Engineer: A lone tyrosine stands out among the leucines of this site on an Arc family DNA-binding protein from Alphaproteobacteria. The binder is a 65-residue minibinder.

The target, possibly one domain of the protein: MTDESKREAPISYRPPAHLRAQFRARVEKSGLSVNAYITKAIFDAVPPRQSRRPALAQQDLARLLAETAALRARLDALAPAGGPEAALYEEAVRSLHDIRLLLMQAMGRAP

The starting binder: SNDVLSKEEKEELKKLVKKDPKEVIKILIKLKKELKKEIKKGESDETLENTLDIISFIVKLLAEQ

The predicted pose of the binder on its target:
């Protein structure tokens, strides 16, 4: 059972018992903290998949740029005028801007 | 099927964004920091695309709220 067994509203995550060894091995192999690994792994089975994609699909990048613009507009409309929650929303808006710049940098790398 | 996100993982994020979208916003911010590190380290296009797929899903969920 120390081997890889071959699988929530709360912020915390507890892996199912039959998957705990595999979870720990994947976290260690990733070099990420547990929280960073959970965040990424919820959306991605990268270590078991190991497939290659030669380049980012331009259609997917364009769609993501449009979705980030829409999200930015919504965050601006919902943001509180001040206080500690305003700082979170401001950081989110800055993060969307950074994502947009990073996407444009990745597109410029395609040639 | 989407190997990047399991069905169960998608459903947990949908529940979380409805209950506490600020926690999903925090996840988005963390993923942006990871993307920046991955680009700086020269990670493979596959690694970058996987991170971007996760970011795209979260952005879509938040925009729908």
């Amino acid at each position: 059972m120390t081997d890889e067994s071959k699988r929530e509203a709360p912020i915390s995550y507890r892996p199912p018992a039959h998957l705990r060894a595999q979870f720990r091995a994947r976290v260690e192999k990733s070099g990420l903290s547990v929280n960073a690994y959970i965040t990424k792994a919820i959306f991605d089975a990268v270590p078991p998949r190991q497939s290659r994609r030669p380049a980012l699909a331009q259609q997917d990048l364009a769609r993501l740029l449009a979705e980030t613009a829409a999200l930015r507009a919504r965050l601006d409309a919902l943001a509180p005028a001040g206080g500690p929650e305003a700082a979170l929303y401001e950081e989110a808006v800055r993060s969307l801007h950074d994502i947009r710049l990073l996407l444009m940098q990745a597109m410029g790398r395609a040639p | 099927s989407n190997d990047v996100l399991s069905k169960e993982e998608k459903e947990e994020l949908k529940k979380l964004v409805k209950k506490d979208p600020k926690e999903v916003i925090k996840i988005l911010i963390k993923l942006k920091k990871e993307l920046k590190k991955e680009i700086k380290k020269g990670e493979s296009d596959e690694t970058l695309e996987n991170t971007l797929d996760i970011i795209s899903f979260i952005v879509k969920l938040l925009a729908e709220q």

Analyst: The structures and binding effects here are computed, so they are plausible guesses rather than measurements. The binder's second and third helices lie against a largely helical target surface. Each step changes the template, meaning the best binder so far, and is compared with it.

Engineer: Binder Glu46, in the third helix, has no steady contact with the target. Is the Glu46Phe variant worth pursuing?

Analyst: Not for binding, which is predicted to be unchanged. The pose shifts, but the ring finds no lasting partner either. The template stays.

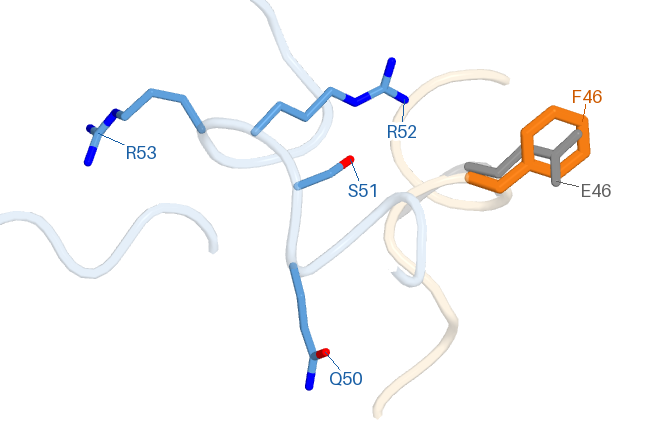
Glu46Phe near target Gln50, Ser51, Arg52 and Arg53, with the old side chain gray, the new one orange and target residues blue. Here and below, any dashes link polar atoms that lie close in one sampled model; a bond that most other predictions lack is treated as absent in the text.

Engineer: Glu12 in the first helix and Lys30 in the second also lack steady contacts. Does Glu12Arg+Lys30Ala weaken binding?

Analyst: No, predicted binding looks unaffected. The binder settles differently, but both positions remain outside the interface, and neither change is kept.

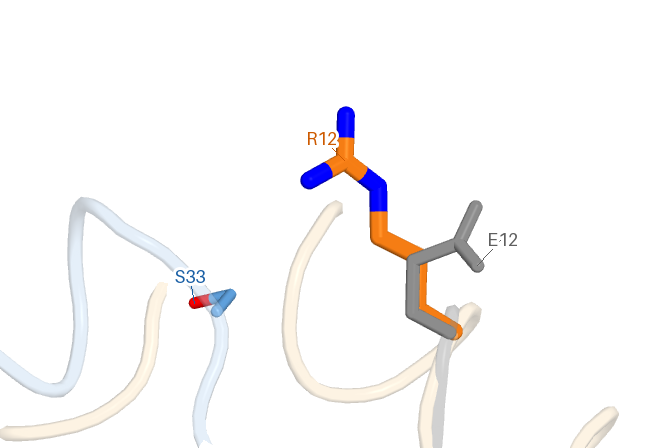
Glu12Arg near target Ser33, with the old binder laid onto the new pose.

Engineer: In the third helix, Lys60 grazes target Glu67 and Leu62 rests on target Leu71. How does Glu12Gln+Lys60Ser+Leu62Phe compare with the template?

Analyst: It is predicted to bind more weakly, with no reliable placement on the target. Leu62 has the firmest contact of the three, making its replacement a suspect, but the changes cannot be separated.

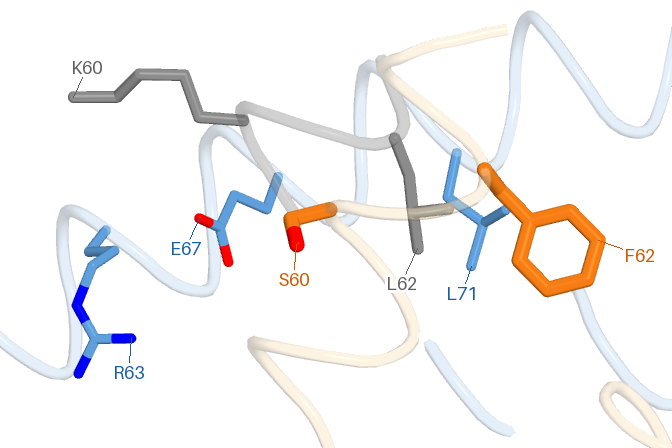
Leu62Phe and Lys60Ser with target Arg63, Glu67 and Leu71.

Engineer: Leu52, in the third helix, nestles against target Leu56, Leu64 and Leu103. Does Leu52Ile hurt or help?

Analyst: It helps predicted binding, and this becomes the template. The pose shifts, and Ile52 touches only Leu103 of that trio. Branching nearer the backbone may seat the helix better, but the contacts alone don't explain the gain.

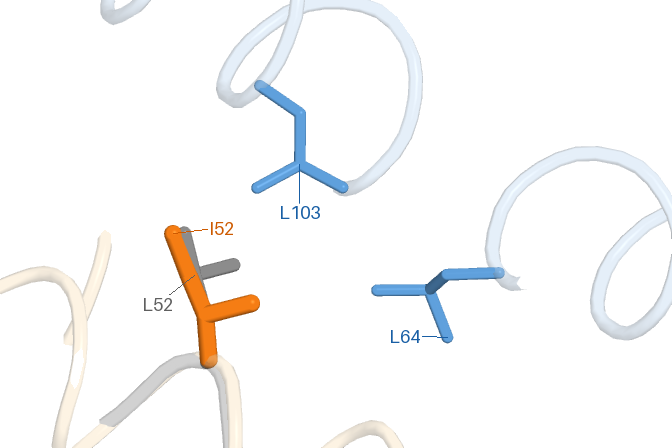
Leu52Ile with target Leu64 and Leu103, the old binder laid onto the new pose.

Engineer: Second-helix Leu35 lies on target Leu102, while third-helix Glu49 has no steady partner. Does Leu35His+Glu49Lys favour binding or disfavour it?

Analyst: The prediction disfavours it, and the pose becomes uncertain. Histidine may be too polar for that leucine contact, or lysine may be repelled by nearby target Arg53.

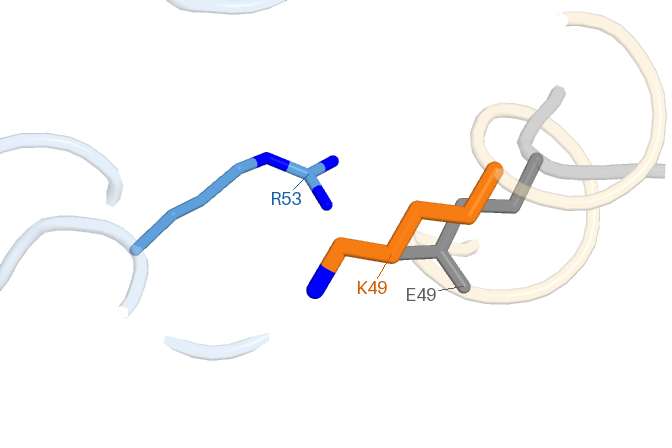
Glu49Lys near target Arg53, with the variant laid onto the earlier pose.

Engineer: Ile29 in the second helix meets target Glu91 and Ala92, and Val59 in the third meets target Glu67, Thr68 and Leu71. Is binding lower or higher after Ile29Phe+Val59Leu?

Analyst: Far lower in the prediction, with no dependable pose. Both changes enlarge side chains already pressed against the target, so crowding at either is plausible.

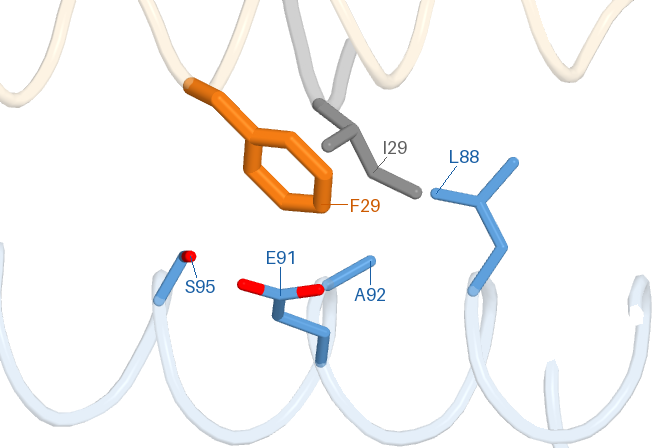
Ile29Phe with target Leu88, Glu91, Ala92 and Ser95.

Engineer: Back to Leu62, which leans on target Leu71. Is the Leu62Ile variant worth pursuing?

Analyst: No, it is expected to bind worse. Ile62 still reaches Leu71, so no lost contact accounts for it. With size and greasiness unchanged, leucine's shape or its greater comfort in a helix may matter.

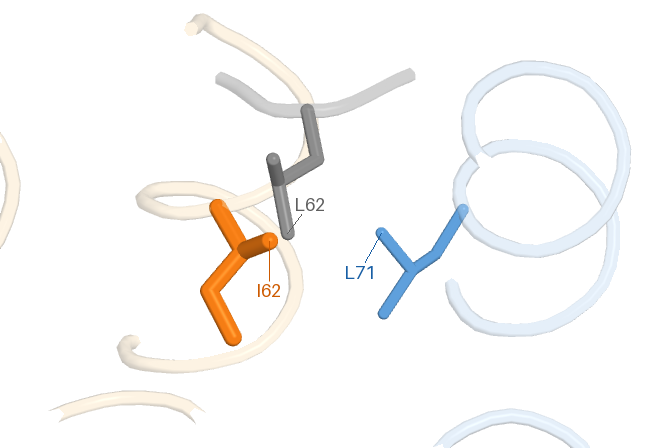
Leu62Ile beside target Leu71.

Engineer: Lys36, in the second helix, lies along target Leu102, and Leu62 is still on target Leu71. Does Lys36Arg+Leu62Phe weaken binding?

Analyst: Yes, by prediction it does. Both new residues keep those partners, but the pose shifts and binder Val59 loses target Thr68. The ring may nudge its helix out of place, though the arginine could contribute.

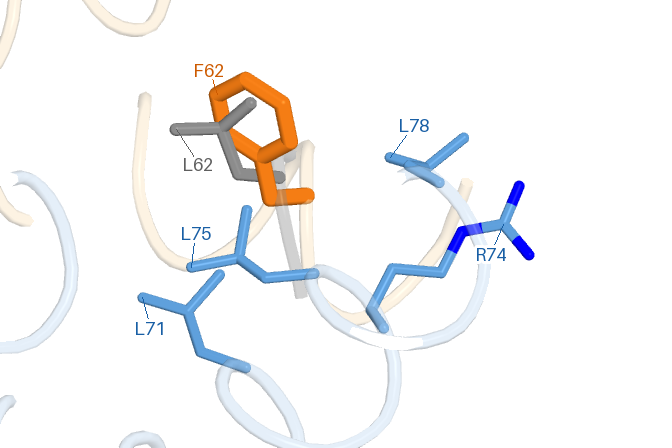
Leu62Phe with target Leu71, Arg74, Leu75 and Leu78, the old binder laid onto the new pose.

Engineer: Lys32 forms a salt bridge with target Asp98 and touches target Ser95, Ile99 and Leu102. Further along the second helix, Ile39 covers target Leu102 and Ala106, while terminal Gln65 has a backbone hydrogen bond with target Arg74. How does Lys32Leu+Ile39Arg+Gln65Tyr compare?

Analyst: It is modelled to bind more weakly than the template, and its position is unclear. Removing Asp98's polar partner or putting charge on a nonpolar patch could be responsible, and the tyrosine's role is unknown.

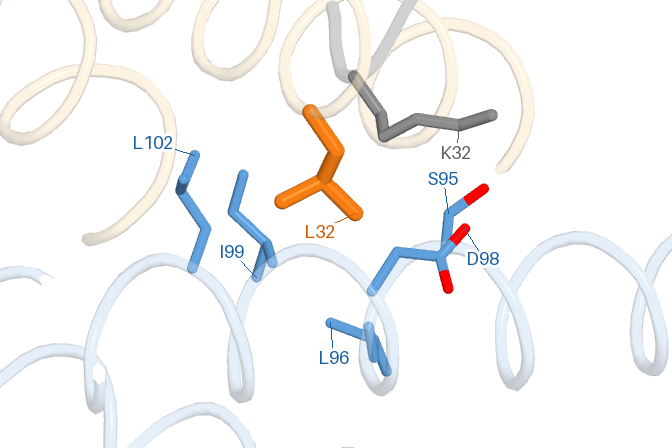
Lys32Leu with target Ser95, Leu96, Asp98, Ile99 and Leu102.

Engineer: Does Leu62Tyr alone, at the contact with target Leu71, hurt or help?

Analyst: It hurts predicted binding and leaves no trustworthy pose. Since the similarly sized isoleucine also falls short, this spot probably selects for shape as well as bulk.

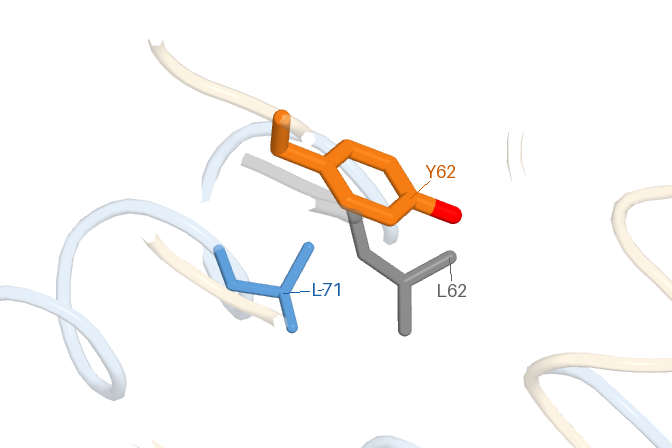
Leu62Tyr near target Leu71, with the variant laid onto the earlier pose.

Engineer: Glu49 remains without a partner, and Ala63, near the end of the third helix, only brushes target Leu71 and Arg74. Does Glu49Asp+Ala63Leu favour binding or disfavour it?

Analyst: The prediction favours it strongly, making this the template. Asp49 forms a salt bridge with target Arg53. Leu63 spreads over target Glu67, Ala70 and Leu71, with a backbone hydrogen bond to Arg74. Binder Leu48 also gains target Ala106, while binder Ile25 loses target Tyr89. The shorter acid may align better with the arginine, and the leucine may fill vacant space, but their shares are unknown.

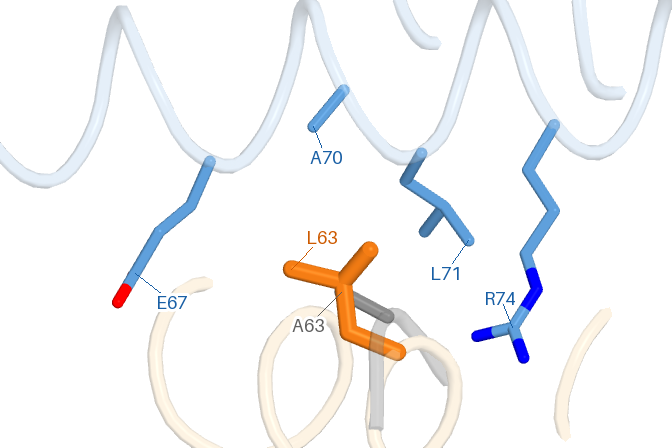
Ala63Leu with target Glu67, Ala70, Leu71 and Arg74.

Engineer: Binder Lys36 touches target Leu102, Ser56 sits against target Leu64, and Lys60 skims target Glu67. Is binding lower or higher after Lys36Phe+Ser56Asp+Lys60Glu?

Analyst: Much lower, as computed, and the pose is unresolved. One new acid would face a leucine and the other a glutamate, both likely poor matches, though the phenylalanine cannot be cleared.

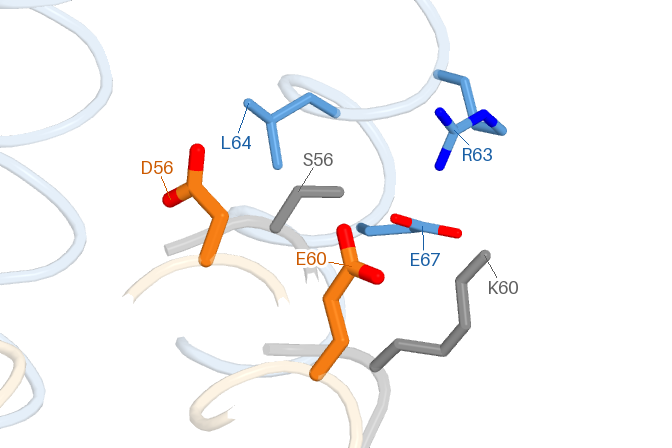
Ser56Asp and Lys60Glu with target Arg63, Leu64 and Glu67, the variant laid onto the earlier pose.

Engineer: Ile39 contacts target Leu102, Gln105 and Ala106. In the third helix, Asp53 has no steady partner and Ser56 faces target Leu64. Is Ile39Tyr+Asp53Glu+Ser56Ala worth pursuing?

Analyst: Yes, it is predicted to bind better, and all three enter the template. Tyr39 lies on target Leu102 and Gln105 and hydrogen-bonds to the backbone of Leu102 and Ala106. Glu53 reaches target Leu56, and Ala56 keeps target Leu64. Tyrosine offers both a ring and a hydroxyl, and alanine suits a nonpolar neighbour, so several changes may contribute.

Elsewhere, binder Lys36 pairs with target Asp98, Asp49 meets target Leu56, and Asn50 hydrogen-bonds to target Arg53. Binder Lys32 lets go of target Leu102, and Leu48 of target Ala106.

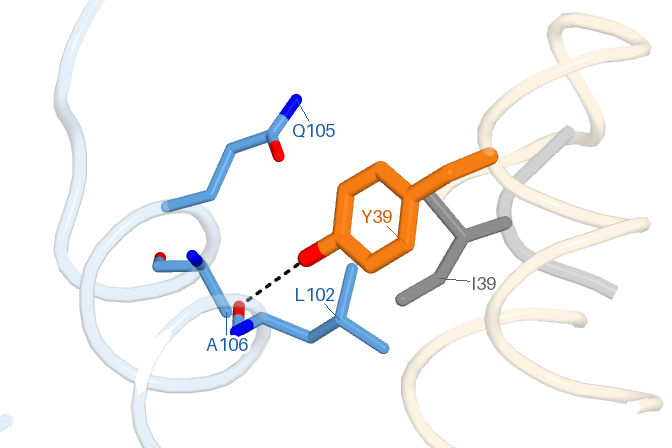
Ile39Tyr with target Leu102, Gln105 and Ala106.

Engineer: Binder Glu46 now just brushes target Arg53. Does Glu46Ile weaken binding?

Analyst: No, it looks unaffected in the prediction, so the template stays. Ile46 only skims target Gln50 and Arg53. As with phenylalanine earlier, the position seems too peripheral to matter.

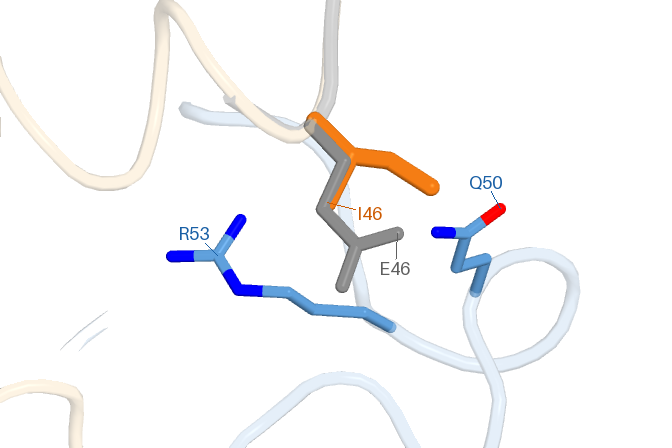
Glu46Ile near target Gln50 and Arg53, with the old binder laid onto the new pose.

Engineer: Binder Ala56 sits mid-helix against target Leu64. How does Ala56Pro compare with the template?

Analyst: It is expected to bind far more weakly. Pro56 still touches Leu64, and binder Tyr39 adds packing on target Ala106. However, binder Lys36, Asp49 and Asn50 lose their links to target Asp98, Leu56 and Arg53, respectively. Proline lacks the backbone hydrogen a helix needs, so distortion probably spreads through the interface.

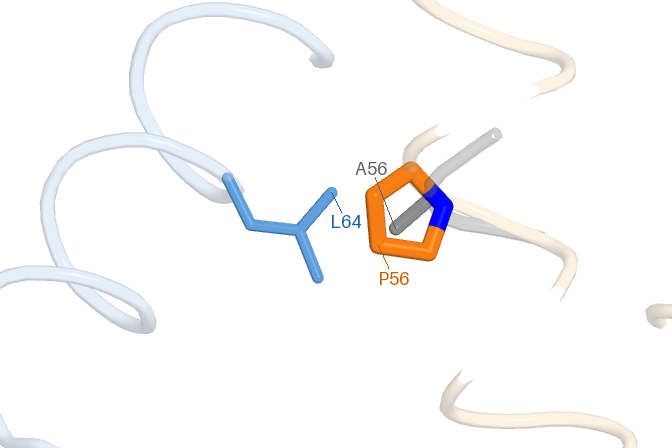
Ala56Pro beside target Leu64.

Engineer: Binder Lys32 touches target Ser95 and Ile99 and keeps its salt bridge with target Asp98. Does Lys32Asn hurt or help?

Analyst: Neither, in the prediction, and it is not adopted. Asn32 keeps Ser95 and Ile99 and hydrogen-bonds to Asp98, while binder Glu46 picks up target Gln50. A neutral polar partner apparently suffices here.

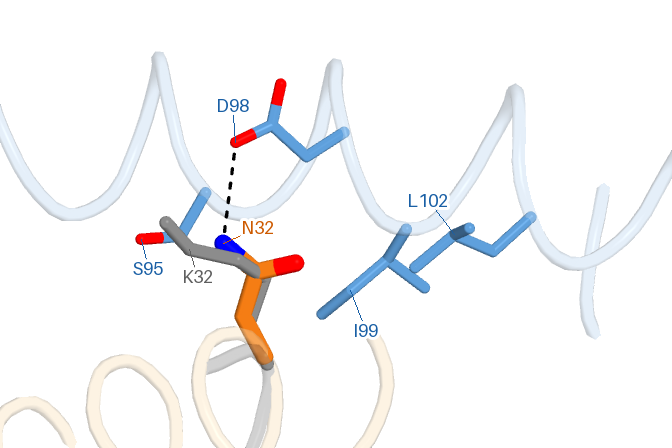
Lys32Asn with target Ser95, Asp98, Ile99 and Leu102, the old binder laid onto the new pose.

Engineer: Binder Leu62 and Leu63 share target Leu71, and Leu63 also meets target Glu67, Ala70 and Arg74. Does Leu62Trp+Leu63Tyr favour binding or disfavour it?

Analyst: The prediction disfavours it heavily. Trp62 covers target Leu71 and Leu75, and both new residues make backbone hydrogen bonds with Arg74, but Tyr63 misses Leu71. Binder Ile25 regains target Tyr89, while the same three links lost with proline disappear. Two large rings may lever the binder out of its seat.

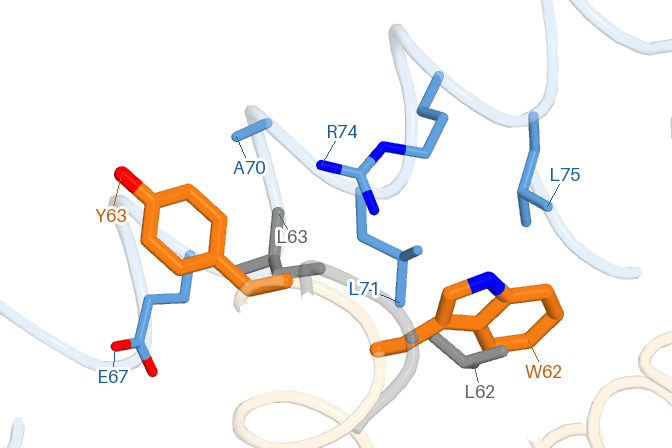
Leu62Trp and Leu63Tyr with target Glu67, Ala70, Leu71, Arg74 and Leu75, the old binder laid onto the new pose.

Engineer: Lys26, in the second helix, rests on target Leu88. Is binding lower or higher after Lys26Phe?

Analyst: Neither; predicted binding is essentially the same, and the template stays. The ring hardly reaches Leu88, so it probably buries little. The pose shifts, bringing binder Val4 onto target Arg53 and binder Ile54 onto target Ile42, with no net benefit.

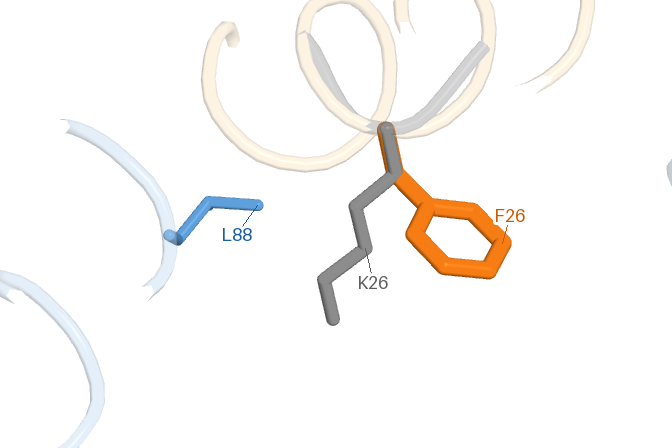
Lys26Phe near target Leu88, with the old binder laid onto the new pose.

Engineer: Which design comes out best overall?

Analyst: The one carrying Ile39Tyr+Glu49Asp+Leu52Ile+Asp53Glu+Ser56Ala+Ala63Leu. Its modelled interface is confident, and it is predicted to bind far better than the start.

Its sequence: SNDVLSKEEKEELKKLVKKDPKEVIKILIKLKKELKKEYKKGESDETLDNTIEIIAFIVKLLLEQ

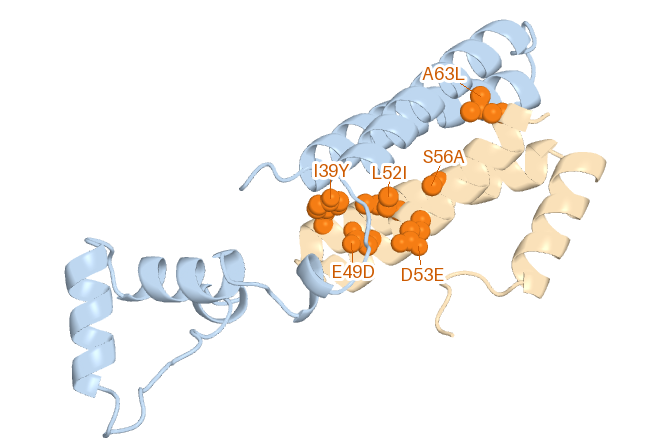
The final complex, with the target pale blue, the binder pale orange and side chains that differ from the start as orange spheres.

Engineer: So what does this target want from a binder?

Analyst: The predictions favour closely fitted aliphatic side chains along the third helix: Ile52 at target Leu56 and Leu103, small Ala56 at target Leu64, and Val59, Leu62 and Leu63 around target Leu71. On the second helix, Ile29 sits by target Ala92, while Leu35 and hydrogen-bonding Tyr39 cover target Leu102.

Polar residues complete the favoured design, with binder Lys32 and Lys36 at target Asp98, and Asp49 and Asn50 near target Arg53. Asparagine also serves at binder position 32. Among the kept changes, only Leu52Ile has support on its own; the rest come in groups.

The predictions argue against proline at binder position 56 and against isoleucine or aromatic rings at 62. Less certainly, they discourage extra bulk at 29 and 59, and acids facing target Leu64 or Glu67. New hydrophobic side chains at peripheral binder positions 26 and 46 bring no predicted gain.